Student: A lone tryptophan sits on a strand at this site of HypA, the hydrogenase maturation nickel metallochaperone from the Terrabacteria group.

The target sequence is: MDEAMLDGNAVAGLLQDVFAVETTTTIATCAGCGAPSPMGATQVYRGAGFVLRCPRCEQAMVTLVPADGRLWIGFPGIRTLQVPVDDS

The starting minibinder is: EPINFEGFQMYVDVKGASREEIARQIERNLERHIRAQVGVLSKAHRKVIRILINMLMKFVDELVFN

Predicted starting complex, target first:
């Protein structure tokens, strides 16, 4: 943990719409440890951009890095994503 | 069916771009990635795309427009 870490509860309160019901049903498999977790359970870190980390092993799963008029969005720690289709 | 994301990354041009243009760039990248795996996008695939766009745009709003 080299960046300043926001409390996960405080971040969830500030970005509450990001972690709505739909993100609790999207399951990400961590490329670092293999654990499945909801996207809403990721730990959000703010620096120059954002990093979403695995709640189990802290692998950087999603990165958003601004540079030179562009935004680099990567998924370095997500092996797979899955959403159940259960609305009927 | 899980969608493979290993090695996936995208650039999004944000300088001078509207919020809608940024969302469309994200959508195109996601669709291209998923279509390359499955050929034809299912209802579940489109739901994943929508959820990811909504999530990513909240971070974009903080980084670009705020």

How do they meet?

Tutor: The structures and binding changes here all come from computation on predicted interfaces, not from measurement. That tryptophan is target W72. The binder's first two strands and adjoining loops form backbone hydrogen bonds along target G69 to L81, while its second helix covers a hydrophobic patch that includes target F50, L52 and L64.

Student: What does M10W/V12I do in the second strand?

Tutor: It is computed to be neutral. Binder W10 touches target I73 and F75 as methionine does, and I12 adds contact with target L71 and I73. Both keep their backbone bonds, but the extra bulk brings no predicted gain, so the start remains the running best.

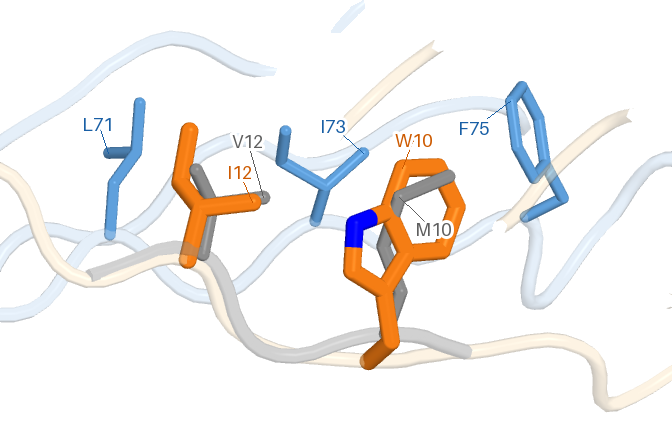
M10W/V12I is shown with old side chains in gray, new ones in orange, and target L71, I73 and F75 in blue. Each close-up shows one of several predicted models, with close polar atoms joined by dashes; some don't hold up in repeat predictions, and the text doesn't count them.

Student: And K58R, in the second helix?

Tutor: This too is computed to be neutral and is set aside. Lysine and arginine are both long and positive, and either rests against target V18.

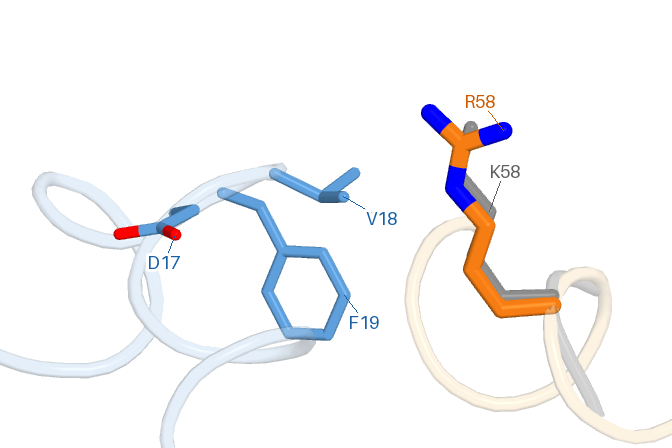
K58R appears beside target D17, V18 and F19.

Student: How does V14I/K58F fare?

Tutor: The computed effect is neutral, so neither stays. In the loop after the second strand, I14 keeps valine's backbone bond to target G69 and its contacts with G69 and R70. Binder F58 leaves target V18 and only grazes target L14 and L15, so its ring finds little to cover.

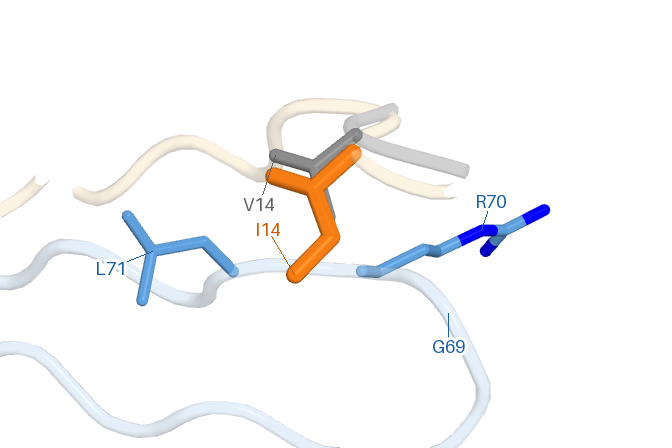
V14I is drawn with target G69, R70 and L71.

Student: What about F5M/Y11V?

Tutor: This mutant is computed to be favorable and becomes the running best. Loop residue M5 meets target F75, I78 and L81, like phenylalanine, and V11 lies against target R70 and W72, like tyrosine. Binder V12 gains contact with target L71. Flexible methionine may fit more easily, and valine may suit the strand, but their contributions cannot be separated.

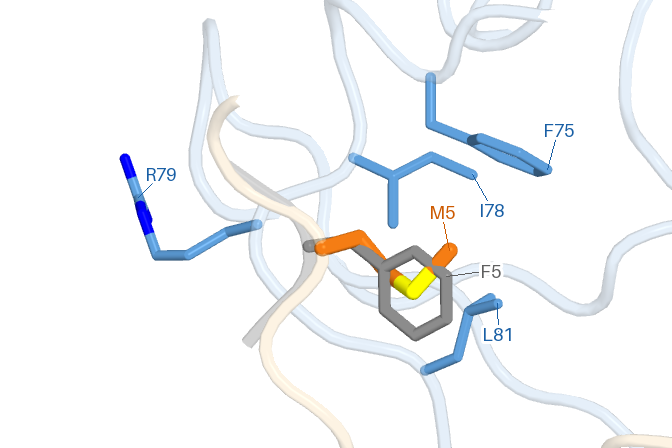
F5M sits among target F75, I78, R79 and L81.

Student: Suppose the second helix takes V48L/K58R.

Tutor: The pair is computed to be favorable, and both join the running best. Binder L48 keeps valine's contact with target V83 and also reaches L81, while R58 stays against target V18. Since K58R alone is neutral in the starting design, leucine's longer reach is the likelier cause, though V48L is not tested alone.

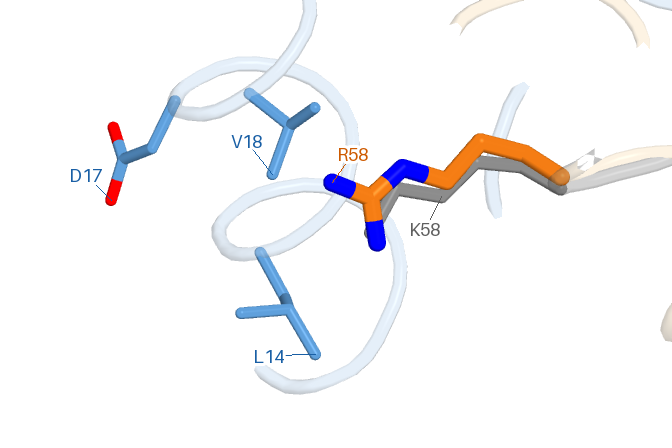
K58R is pictured with target L14, D17 and V18.

Student: What happens with E6D/L63N?

Tutor: It is computed to be unfavorable and is dropped. The shorter D6, in the binder's loop, loses glutamate's salt bridge to target R79. Near the helix end, N63 still touches target F50 but loses leucine's contact with target G49, and puts a polar amide on a hydrophobic surface. Either change could be costly.

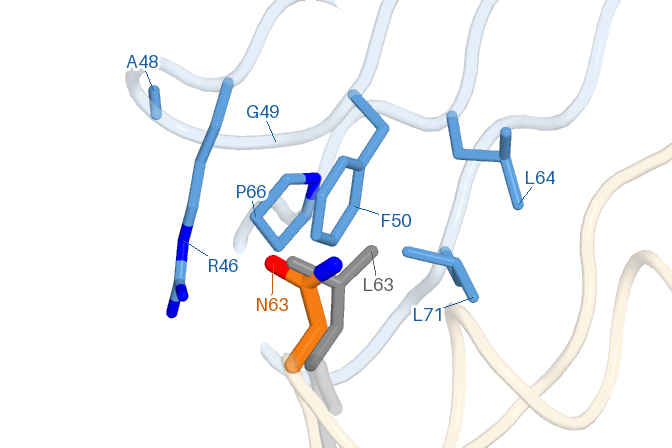
L63N is shown with nearby target residues, including G49, F50 and L64.

Student: Does I3Y in the first strand change anything?

Tutor: It is computed to be neutral, and isoleucine stays. Both residues bond to target L81 through the backbone, which plausibly makes the side chain secondary.

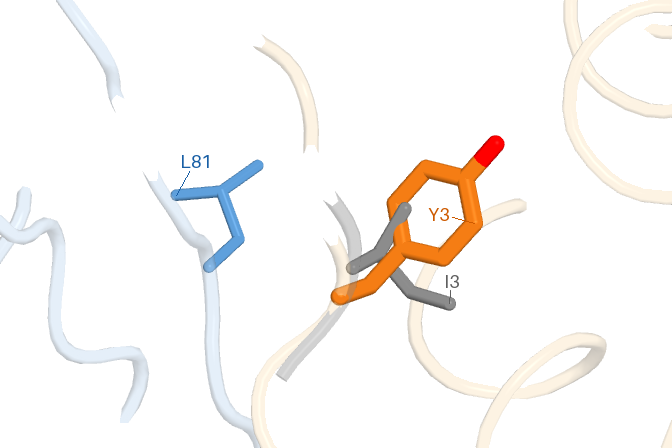
I3Y lies next to target L81.

Student: And E6H/L56P?

Tutor: That combination is computed to be unfavorable and is not kept. H6 trades the salt bridge for hydrogen bonds to the target backbone at P76, I78 and R79, plus contact with target A31. Binder L56 rests on target I73, whereas P56 hardly reaches it. Proline may also distort the second helix, though its effect is not isolated.

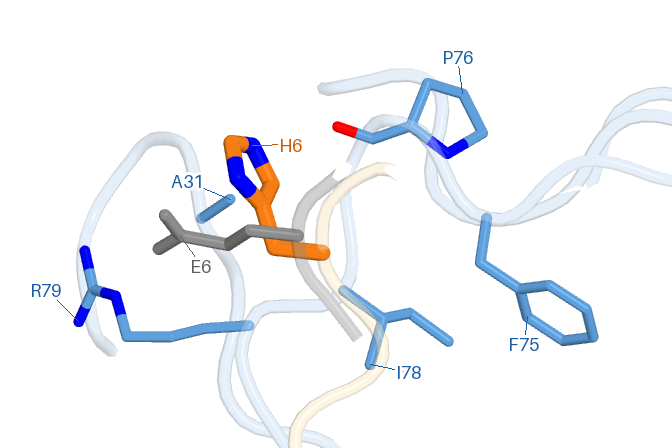
E6H appears with target A31, P76, I78 and R79.

Student: What comes of E6R/I51K?

Tutor: The result is computed to be neutral, leaving the running best unchanged. R6 replaces the salt bridge with a positive charge close to target R79. In the helix, K51 keeps isoleucine's contact with target E22 and adds hydrogen bonds to that residue's backbone and to target T25. A gain may offset a loss, or neither may matter much.

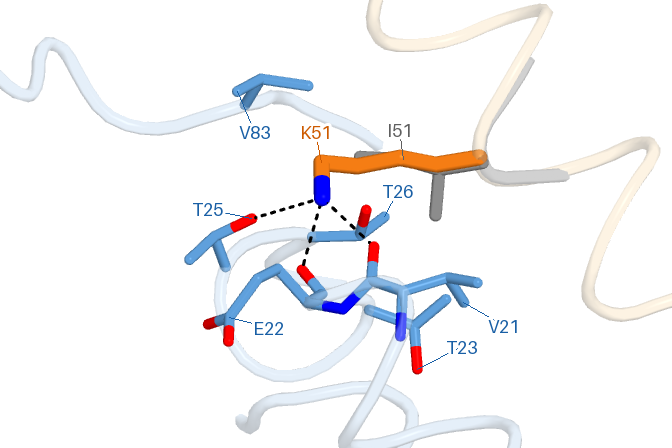
I51K is drawn near target E22, T23 and T25.

Student: How about D13T/K15H?

Tutor: It is computed to be neutral and is left out. In the second strand, T13 gives up aspartate's salt bridge with target R70, while loop residue H15 keeps lysine's backbone bond to target G69. The bridge may be dispensable, or new helix contacts with target D17 and V18 may compensate.

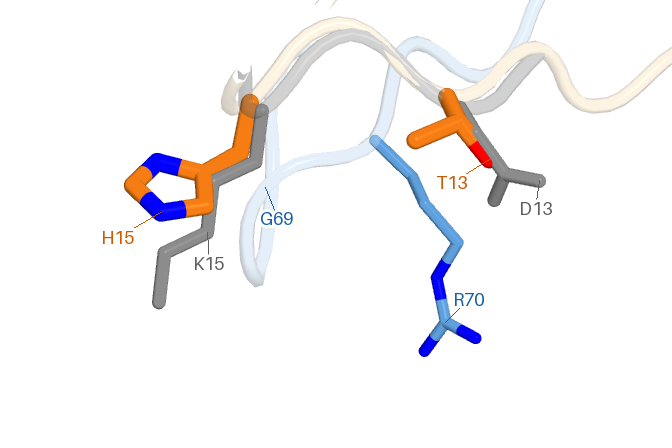
D13T/K15H is shown beside target G69 and R70.

Student: What does K47V do in the second helix?

Tutor: Its computed effect is neutral, so lysine remains. The shorter valine largely loses contact with target V83, and binder D13 loses its bridge to target R70. Neither interaction seems decisive.

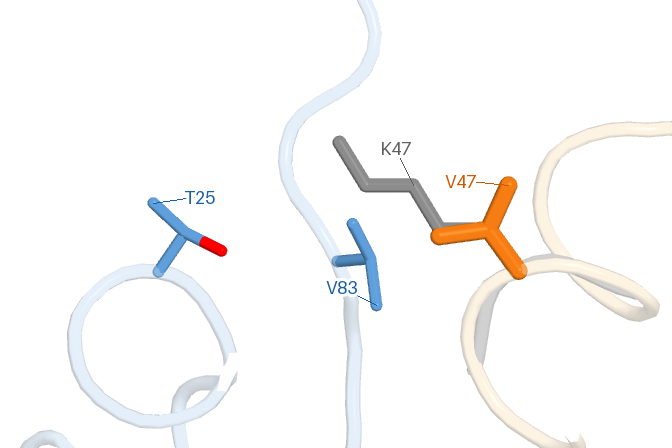
K47V appears with target T25 and V83.

Student: And V40P/I53T?

Tutor: This mutant is also computed to be neutral and goes no further. Neither loop position 40 nor helix position 53 touches the target steadily, before or after. Contacts gained elsewhere, such as binder M55 with target T23, bring no predicted benefit.

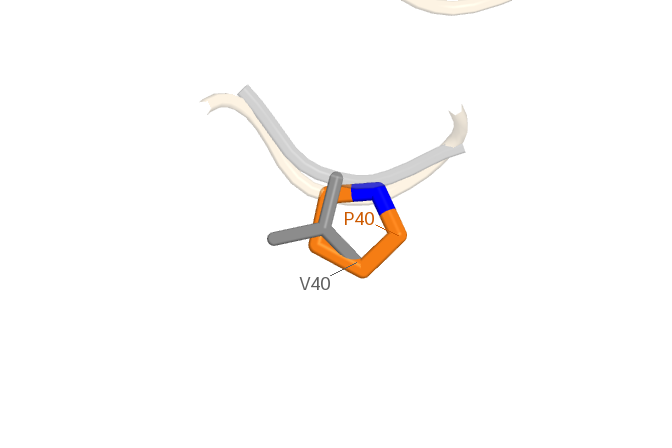
V40P is shown with no target residue close enough to draw.

Student: What is the outcome for M10W/F59W?

Tutor: It is computed to be unfavorable and is discarded. W10 keeps methionine's contact with target I73 and adds F75. In the helix, W59 retains phenylalanine's contacts with target F50, L52 and L64 and adds target V44 and V62. These gains do not explain the result, although binder K15 loses some contact with target G69. Since M10W is tolerated alongside V12I, an oversized ring at 59 is a reasonable suspicion.

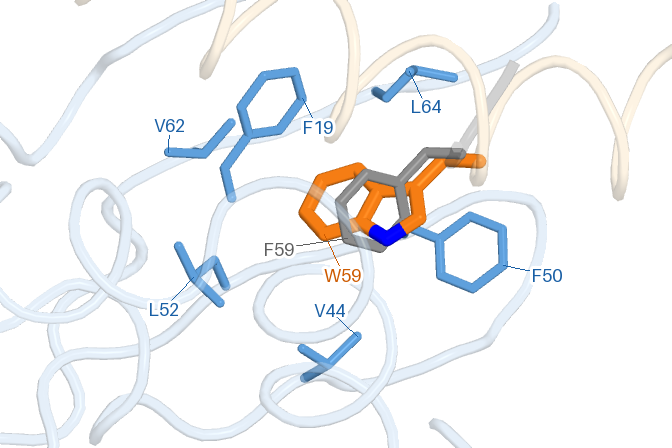
F59W sits among target V44, F50, L52, V62 and L64.

Student: How does N54H compare?

Tutor: It is computed to be neutral, so asparagine stays. This helix position goes from skimming target E22 to leaning on target V18, apparently too peripheral an exchange to matter.

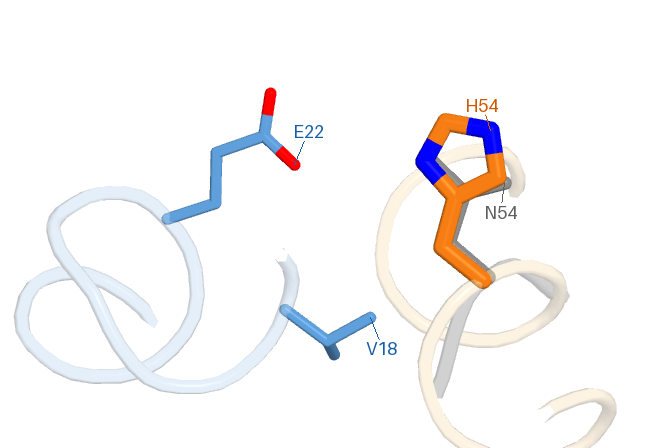
N54H is pictured with target V18 and E22.

Student: What about P2R, in the first strand?

Tutor: The mutation is computed to be favorable and enters the running best. Proline touches target T80 and Q82, while arginine keeps the T80 contact and hydrogen bonds to target T29. Binder E1 gains a backbone bond to target V83, which binder I3 now touches too, although binder L48 loses target L81 and V83. Both the new side-chain bond and the longer strand pairing may help.

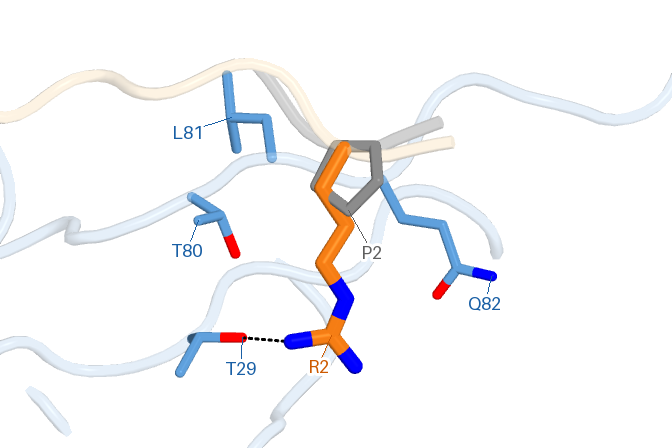
P2R is drawn with target T29, T80, L81 and Q82.

Student: And I3P, beside it?

Tutor: That one is computed to be unfavorable, and isoleucine is retained. Proline lacks an amide hydrogen, which probably explains why the backbone bond to target L81 disappears. The bonds from binder E1 to target V83 and from binder R2 to target T29 also go, and a new one from R2 to target Q82 evidently cannot compensate.

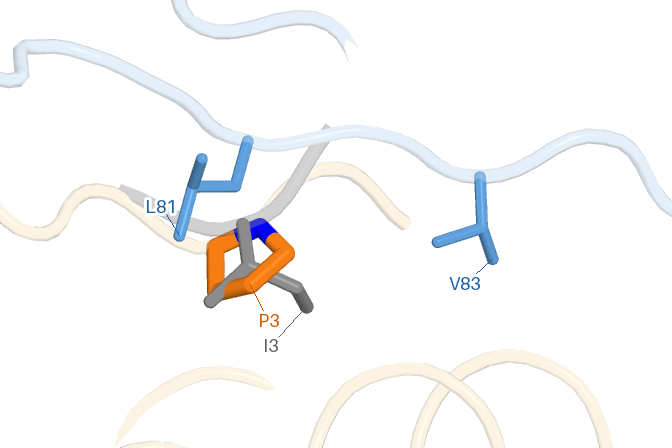
I3P appears beside target L81 and V83.

Student: Which design is best overall?

Tutor: The one carrying P2R/F5M/Y11V/V48L/K58R is computed to be far more favorable than the start, and its interface is predicted with confidence.

Its sequence is: ERINMEGFQMVVDVKGASREEIARQIERNLERHIRAQVGVLSKAHRKLIRILINMLMRFVDELVFN

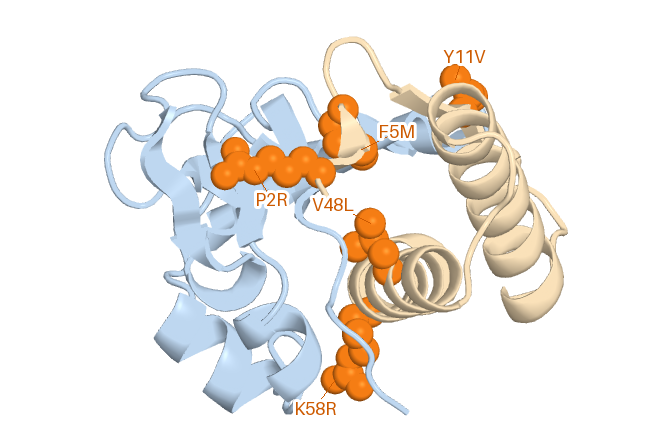
The final complex shows the target in pale blue and the binder in pale orange, with side chains that differ from the start as orange spheres.

Student: So what does this target want from a binder?

Tutor: The predictions favor backbone pairing along target G69 to V83, through binder positions 1, 3, 5, 8, 10, 12, 14 and 15. They prefer arginine to proline at 2, accept isoleucine or tyrosine at 3, and favor methionine at 5 together with valine at 11, facing target F75 and W72 respectively.

On the binder's second helix, the favored design has leucine at 48, introduced with arginine at 58, and hydrophobic L52, M55, L56, F59 and L63, with F59 in the patch around target F50. Binder E6 and D13 pair with target R79 and R70, though each bridge is lost in a neutral mutant.

The predictions argue against proline in the first strand. Less certainly, because each comes with another mutation, they discourage proline at 56, tryptophan at 59, asparagine at 63, and aspartate or histidine at 6. Added bulk and contacts do not reliably improve predicted binding, so the safer choice is intact strand pairing beside a hydrophobic helix face.